Substitutions in a nanobody modeled against Cmr5

The target was the CRISPR type III-B/RAMP module-associated protein Cmr5 from Desulfobacterales.

Target sequence: MLKNQKYSDAVFFSINGLANEDKMTAKRYKSLCKRSGGIFRTVGLVQFVTFIEAKGKKEKHYAWLSEHLRTEMDKVGALKSKGTEDYLANIRRLNLPEYMQASRNMLTLLQWHKRIGEILIEGTADDTEGE

Starting nanobody (VHH), numbered sequentially along the chain: EVQLVESGGGLVQTGDSLRLSCAASGSETPFVLVAWFRQAPGKQRELVARVFGEDNIGYADFAKVRFTISRDTAKQTVYLQMSSLRPEDTAVYYCAVVDDNGAYWGQGTQVTVSS

Co-folded model of the target and the binder:
């Protein structure tokens, strides 16, 4: 119960902070939130973070997600420090149990992004109904 | 299996008030987020009001003065009190909720405001 509240609070803070941002970029961010859990399940934690950070260098909605997830993981205490300030380096240094736990924690955050983004970010004609 | 049923819509005149209700059933966990949306013919659905947690309330600019969102957690019911209604408020009004398992939408209730 407290863990879910901590996670939903962190994600709400991130998404609420987009209220005054460009509406087209926000629509793309919403779509990314909808898809990100699926990408994550396919590629896993290291590759997901690497992918989102790389895309974020050129695409603002990916940059938003990258920064939001990094901040949220810190807020909820979901990533064990491995002796550096470098986010991706800390992930790479996790042992297997730590990596599996961080992966579950990241997926929980991504699920909250999908749920809260569905409601709080304005809907678009571009959203797909089917899978 | 959360089910949402909106009620309280109808045909009213400019200046009237209406109270919409959204009765929820089937949730095993408290709602983290509750919201009202509206969709006018030919327009995109837009947020009217939302409550996050117990008391973090937000309104669209058009709703800030004239509309009030509230909830009764014991009854699992969400309300939208609308006052000083205008023809521009004519729309289907939807409630939406988020719990620990997902986001859910109601079927909508029609509000029609005549001049």
């Amino acid at each position: 119960m407290l863990k879910n509240q901590k996670y939903s609070d962190a994600v709400f803070f991130s998404i609420n902070g987009l209220a005054n941002e460009d509406k087209m970029t926000a629509k793309r961010y919403k779509s990314l939130c909808k898809r990100s859990g699926g990408i994550f399940r396919t590629v896993g934690l290291v590759q997901f973070v690497t992918f989102i950070e790389a895309k974020g260098k050129k695409e603002k909605h990916y940059a938003w997600l990258s920064e939001h997830l990094r901040t949220e993981m810190d807020k909820v205490g979901a990533l064990k420090s491995k002796g550096t300030e470098d986010y991706l380096a800390n992930i790479r240094r996790l042992n297997l149990p730590e990596y599996m736990q961080a992966s579950r924690n990241m997926l929980t955050l991504l699920q909250w992004h999908k749920r809260i983004g569905e409601i709080l970010i304005e809907g678009t004609a571009d959203d797909t109904e089917g899978e | 299996e959360v089910q949402l049923v909106e009620s309280g819509g109808g045909l009213v005149q400019t200046g009237d008030s209406l109270r919409l209700s959204c009765a929820a059933s089937g949730s095993e966990t408290p709602f983290v987020l509750v919201a009202w949306f509206r969709q006018a013919p030919g327009k995109q659905r837009e947020l009217v009001a939302r409550v996050f947690g117990e008391d973090n309330i937000g309104y669209a600019d058009f709703a800030k003065v004239r509309f009030t969102i509230s909830r009764d957690t014991a009854k699992q019911t969400v309300y939208l009190q609308m006052s000083s209604l205008r023809p521009e408020d004519t729309a289907v009004y939807y409630c939406a909720v988020v719990d620990d398992n997902g986001a859910y939408w109601g079927q909508g209730t029609q509000v029609t405001v005549s001049s």

All structures and outcomes here were computed rather than measured, so every statement about binding is a prediction drawn from a modeled interface.

Trial 1 made the substitution L33I in CDR1 and was predicted to destabilize the complex severely. In the starting design, Leu33 packed against Ile119 and Leu120, neighboring hydrophobic residues on a target helix. With isoleucine, the nanobody could not be placed reliably on the target. The two side chains have the same size, but isoleucine branches closer to the backbone, which suggested that shape mattered here as well as hydrophobicity. The starting design remained the running best.

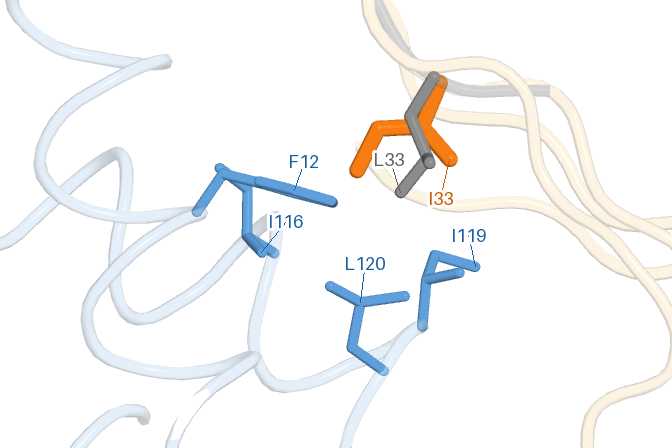
L33I near target Phe12, Ile116, Ile119 and Leu120, with the old side chain in gray, the new one in orange and the target's residues in blue. Here and below, any dashes link polar atoms that lie close in one sampled model; some don't hold up in repeat predictions, and the text doesn't count them.

Trial 2, D100E in CDR3, was predicted to stabilize the complex. Asp100 had formed a hydrogen bond to Asn4, in a target loop, and a backbone hydrogen bond to target Arg115. Glu100 kept the backbone bond and exchanged the bond to Asn4 for packing against both Asn4 and target Trp112. Glutamate carries the same charge on a longer chain, and the extra methylene probably helped it reach the tryptophan ring. The D100E design became the running best.

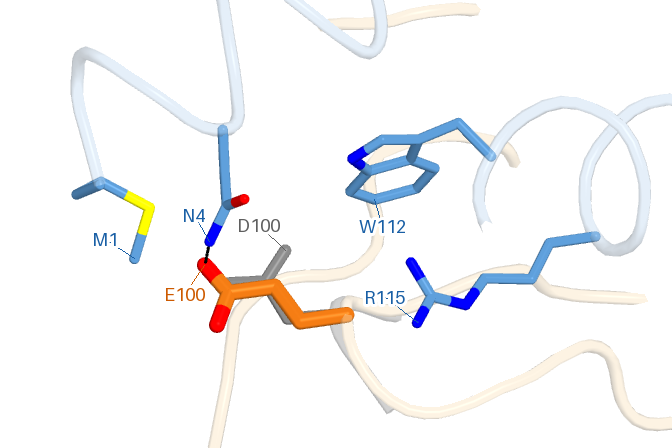
D100E with target Met1, Asn4, Trp112 and Arg115.

In trial 3, N56W in CDR2 gave a less stable predicted complex than the running best. Asn56 had rested against target Phe12, and the tryptophan extended that contact to Phe13. An added aromatic contact might have been expected to help, so the contacts did not explain the loss. The bulky ring may have been awkward to accommodate at this position. Asn56 was kept.

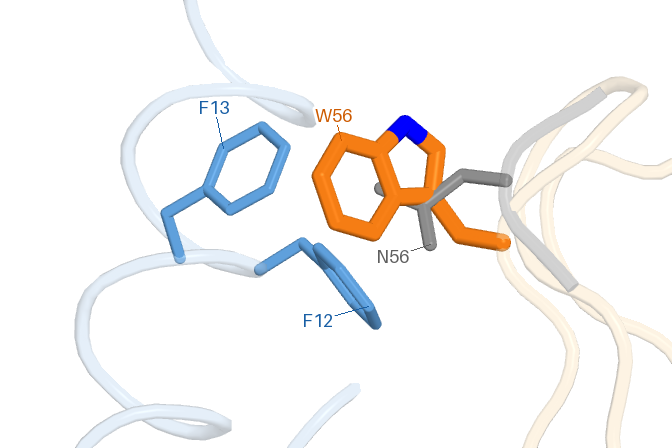
N56W beside target Phe12 and Phe13.

Trial 4 introduced G102S in CDR3, and the prediction was for destabilization. Glycine and serine alike only grazed target Arg115. Elsewhere, the nanobody's framework residue Trp105 regained a hydrogen bond to target Glu118, one seen in the starting design but absent from the running best. These contacts gave no reason for a decline. Glycine can adopt backbone angles that are costly for other residues, and the loop may have depended on that freedom. The substitution was dropped.

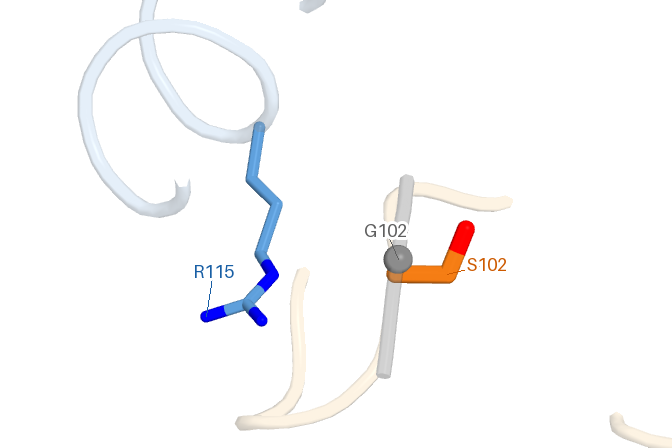
G102S next to target Arg115.

A96P, at the base of CDR3, followed in trial 5 and was predicted to destabilize the complex. Ala96 had made only marginal contact with target Ile119, whereas proline packed against it. Proline also removes a backbone NH and restricts the chain, so a plausible reading was that it disturbed the strand leading into CDR3 by more than the closer packing could repay. The running best was unchanged.

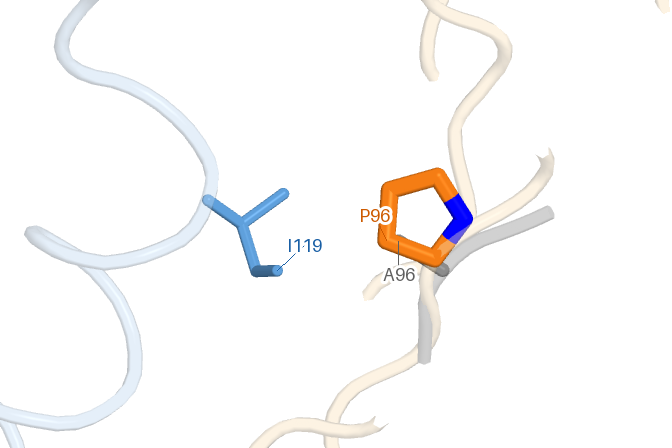
A96P and target Ile119.

Trial 6 tested L33F, for which the model predicted a large loss of stability. The packing of Leu33 against target Ile119 and Leu120 gave way to a complex with no well-defined arrangement. Phenylalanine is hydrophobic too, but its ring is larger and more rigid, and it probably did not fit the space that leucine filled. Leucine stayed.

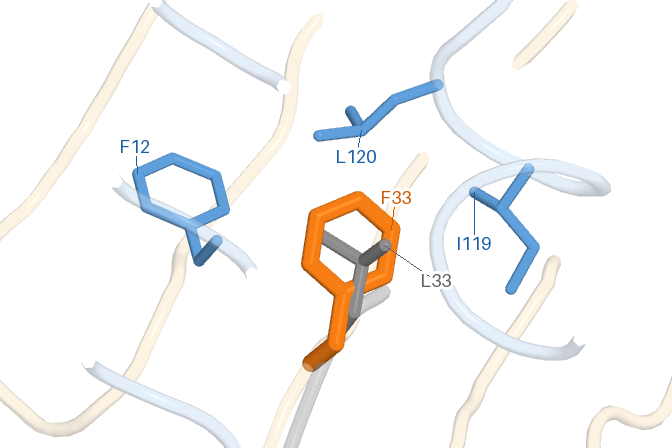
L33F among target Phe12, Ile119 and Leu120.

With L33S in trial 7, the complex was predicted to be strongly destabilized. Again no dependable binding geometry emerged. Serine is small and polar and would be expected to leave target Ile119 and Leu120 poorly covered. An isomer, a larger residue and a smaller one had now all fared badly at nanobody position 33, which pointed to a close steric match for leucine. The variant was set aside.

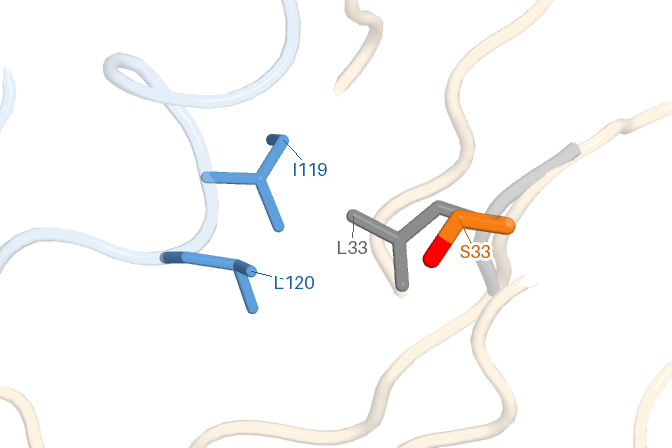
L33S laid onto the earlier design's pose, with target Ile119 and Leu120.

Trial 8 made the substitution F52L in CDR2, and predicted stability fell sharply. In the starting design, Phe52 had lain against Ser8, Asp9 and Phe12 on a helix near the target's N terminus. The leucine variant had no trustworthy pose from which to read new contacts. Leucine keeps the hydrophobic character but lacks the flat face and reach of a ring, which may have been needed to pack against Phe12. Phe52 was retained.

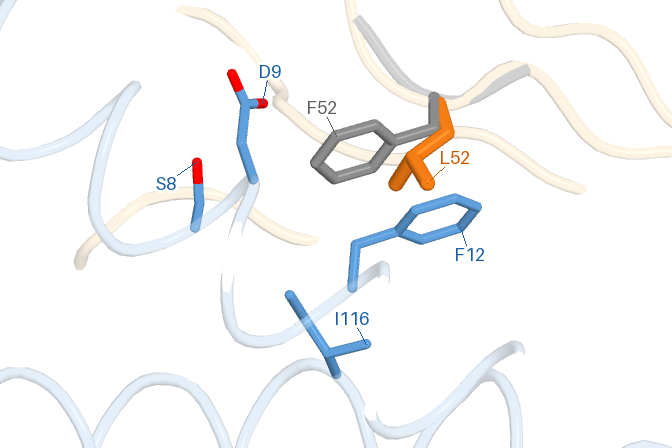
F52L superimposed on the earlier design's pose, with target Ser8, Asp9, Phe12 and Ile116.

Trial 9 combined F52R/V98L and was predicted to destabilize the complex greatly. The pair replaced both the CDR2 ring that met target Phe12 and the CDR3 valine that packed against target Arg115 and Ile119, and the model could not settle on a docked position. Arginine may have been a poor substitute for the ring, or leucine too long for the valine's place, but their effects could not be separated. Neither was carried forward.

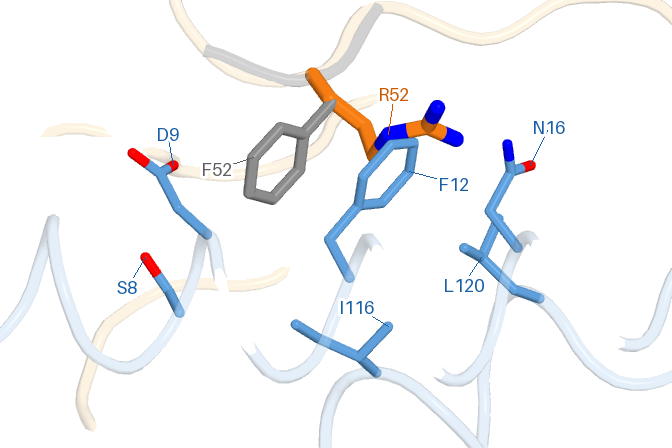
F52R from the F52R/V98L variant, laid onto the earlier design's pose near target Ser8, Asp9, Phe12 and Asn16.

Trial 10 combined G58A/A103V and was predicted to stabilize the complex greatly. Position 58, in CDR2, had no consistent contact with the target as either glycine or alanine. In CDR3, Ala103 had packed against target Glu118 and Ile119, and Val103 kept those contacts while also reaching Arg115. The hydrogen bond from nanobody Trp105 to target Glu118 returned as well. Valine's extra methyl groups plausibly filled the space along this helix more completely, while alanine at 58 could have steadied the nanobody's own backbone. Because the substitutions arrived together, the gain belonged to the pair. Both joined D100E in the new running best.

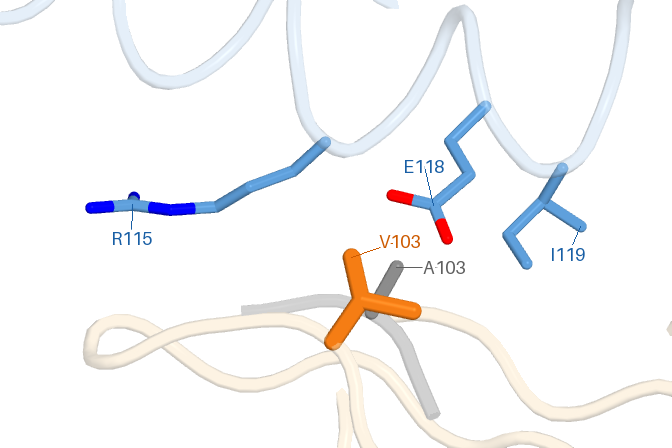
A103V from the G58A/A103V variant, with target Arg115, Glu118 and Ile119.

For trial 11, D99Y/N101L in CDR3, the prediction was a marked destabilization. Tyr99, like the aspartate before it, only brushed target Trp112 and Arg115, and Leu101 lost the faint contact that Asn101 had made with Arg115. Their neighbors shifted too: nanobody Val98 gained packing against target Trp112, while Glu100 lost it. The larger, more hydrophobic side chains thus added no direct contact and may have rearranged the loop, although it was unclear which was responsible. The running best stood.

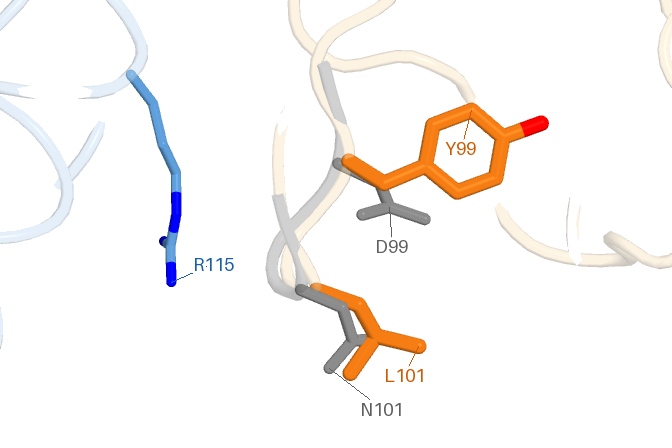
D99Y/N101L near target Arg115.

Trial 12 introduced F52Y and was predicted to stabilize the complex. In the running best, Phe52 had packed against target Asp9 and Phe12. Tyr52 preserved that packing and added hydrogen bonds to target Ser8 and Asp9, involving both their side chains and their backbone. Nanobody Arg50 lost its packing against target Leu120, but the balance was still favorable. The likely reason was that tyrosine suited a mixed surface, keeping a ring against Phe12 while offering a hydroxyl to the polar residues a helical turn away. This design became the running best.

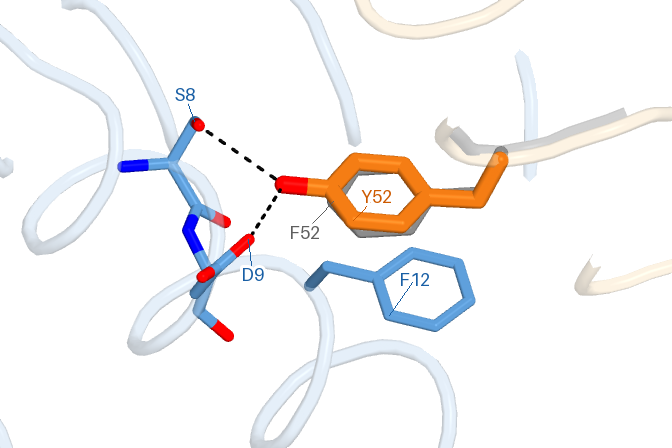
F52Y with target Ser8, Asp9 and Phe12.

N101Y, in trial 13, was predicted to leave the stability of the complex essentially unchanged. Asparagine and tyrosine each made only glancing contact with target Arg115. This CDR3 position appeared to sit at the margin of the interface, where a large ring could be tolerated without contributing. The running best kept Asn101.

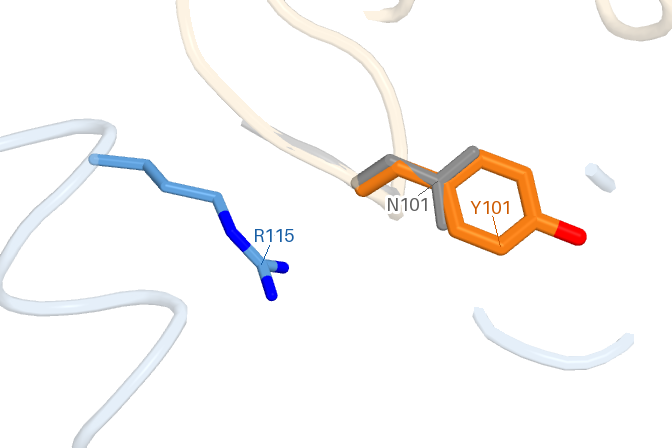
N101Y beside target Arg115.

Trial 14 made N101D/V103D, and the predicted complex was far less stable. Asp101 remained at the fringe of target Arg115. Asp103 still packed against target Glu118 and Ile119, but it lost valine's contact with Arg115 and placed a negative charge close to that of Glu118. Nanobody Trp105 also lost its hydrogen bond to Glu118, although Arg50 recovered its packing against target Leu120. Charge repulsion at position 103 was the most evident explanation, but a contribution from N101D could not be excluded. Both substitutions were discarded.

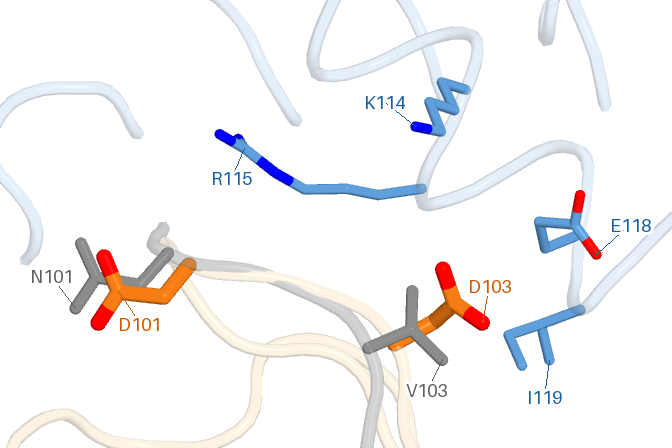
N101D/V103D with target Lys114, Arg115, Glu118 and Ile119.

In trial 15, Y52N/V98W was predicted to destabilize the complex severely. No convincing bound arrangement was found. Asparagine can form hydrogen bonds, but it is probably too short to reproduce those of Tyr52 with target Ser8 and Asp9, and it offers no ring to Phe12. Tryptophan, meanwhile, put a very large side chain where Val98 had fitted against target Arg115 and Ile119. Either change could have been enough, and neither was kept.

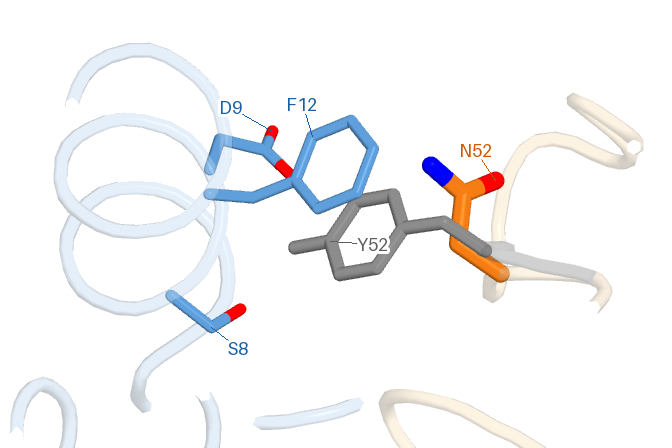
Y52N from the Y52N/V98W variant, placed on the earlier design's pose with target Ser8, Asp9 and Phe12.

Trial 16 tested Y52E, and a steep drop in stability was predicted. The variant could not be docked with any certainty. Glutamate removed the ring that had packed against target Phe12 and would have brought a negative charge toward target Asp9, both plausible reasons for the loss. Tyr52 remained in the running best.

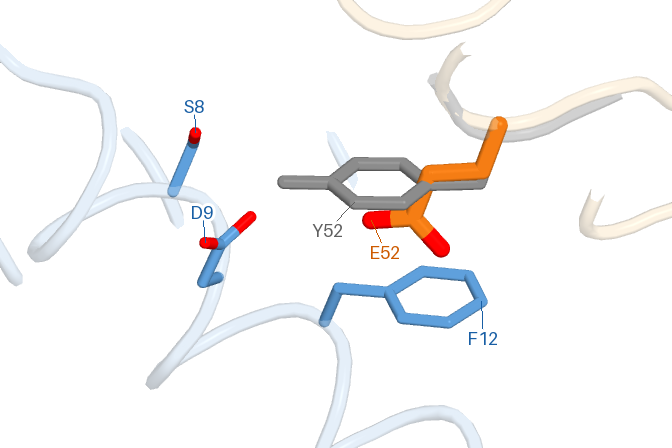
Y52E overlaid on the earlier design's pose, with target Ser8, Asp9 and Phe12.

Trial 17, Y52F/V103A, restored two starting residues and was predicted to destabilize the complex strongly. Phe52 still packed against target Asp9 and Phe12, but the hydrogen bonds to Ser8 and Asp9 were gone. Ala103 contacted the same target residues as valine had, Arg115, Glu118 and Ile119, and nanobody Arg50 regained its contact with target Leu120. Trial 12 had already shown a predicted advantage for the tyrosine hydroxyl. The larger change here hinted that valine's bulk mattered as well, though V103A was not tested alone. The running best was retained.

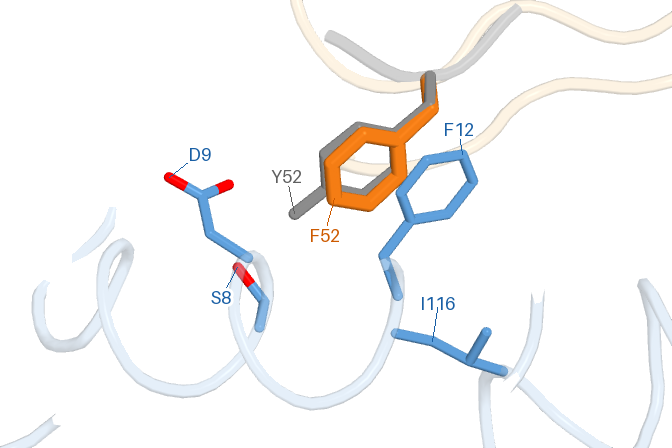
Y52F from the Y52F/V103A variant, with target Ser8, Asp9, Phe12 and Ile116.

Trial 18 made the substitution Y52R, for which a large destabilization was predicted. The packing and hydrogen bonds of Tyr52 were replaced by no reliable pose at all. Arginine might in principle have paired with target Asp9, but its flexible, charged side chain apparently could not stand in for a ring against Phe12. Every variant without an aromatic residue at position 52 had behaved this way. Tyrosine was kept.

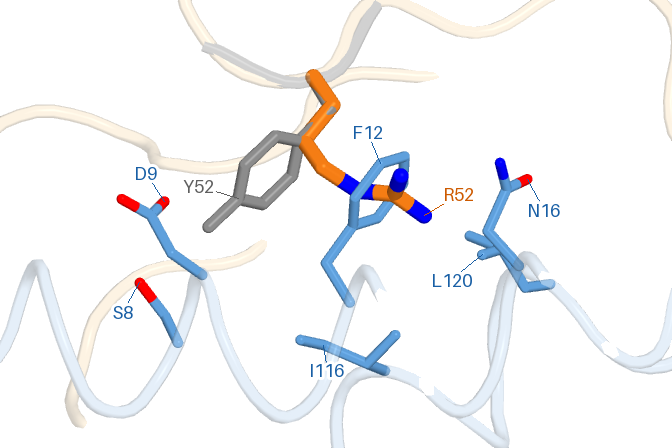
Y52R laid onto the earlier design's pose, with target Ser8, Asp9, Phe12 and Asn16.

The best design overall came from trial 12 and carried F52Y/G58A/D100E/A103V. Its interface was modeled with confidence, and its complex was predicted to be far more stable than that of the starting design.

Final nanobody: EVQLVESGGGLVQTGDSLRLSCAASGSETPFVLVAWFRQAPGKQRELVARVYGEDNIAYADFAKVRFTISRDTAKQTVYLQMSSLRPEDTAVYYCAVVDENGVYWGQGTQVTVSS

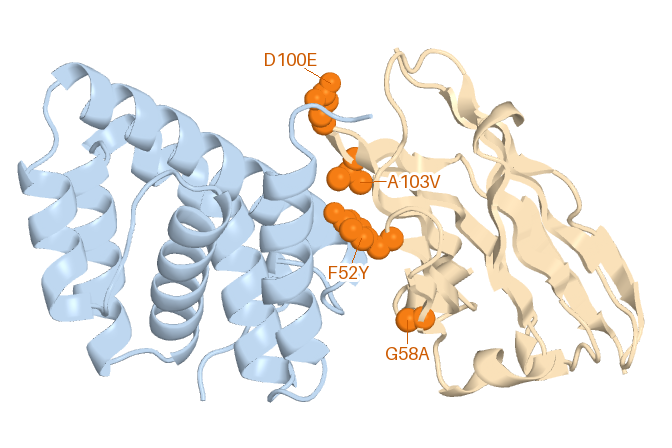
The whole final complex, with the target in pale blue, the nanobody in pale orange and the side chains that differ from the start as orange spheres.

Taken together, the predictions favored a binder that covered two helical stretches of Cmr5. On the stretch bearing target Ser8, Asp9, Phe12 and Asn16, nanobody position 52 needed an aromatic ring, preferably tyrosine with its hydrogen-bonding hydroxyl. Beside it, Arg50 and Asn56 packed against Phe12, and Arg50 hydrogen-bonded to Asn16. On the stretch from target Trp112 to Leu120, the predictions favored closely fitted hydrophobic side chains: leucine at nanobody position 33 against Ile119 and Leu120, and valine at 103, introduced together with Ala58, against Arg115, Glu118 and Ile119. Glutamate was preferred to aspartate at 100, where it reached Trp112. Nanobody Val32, Phe37, Val98 and Trp105 completed this surface, though none was varied alone.

The predictions disfavored each replacement tried for Leu33, non-aromatic residues at 52, tryptophan at 56, proline at 96 and serine at 102. Paired substitutions also cautioned, less conclusively, against enlarging Val98, making positions 99 and 101 more hydrophobic together, and placing a negative charge at 103 beside target Glu118. What this target favored in the models was a modest extension of side chains already at the interface, with their existing packing preserved.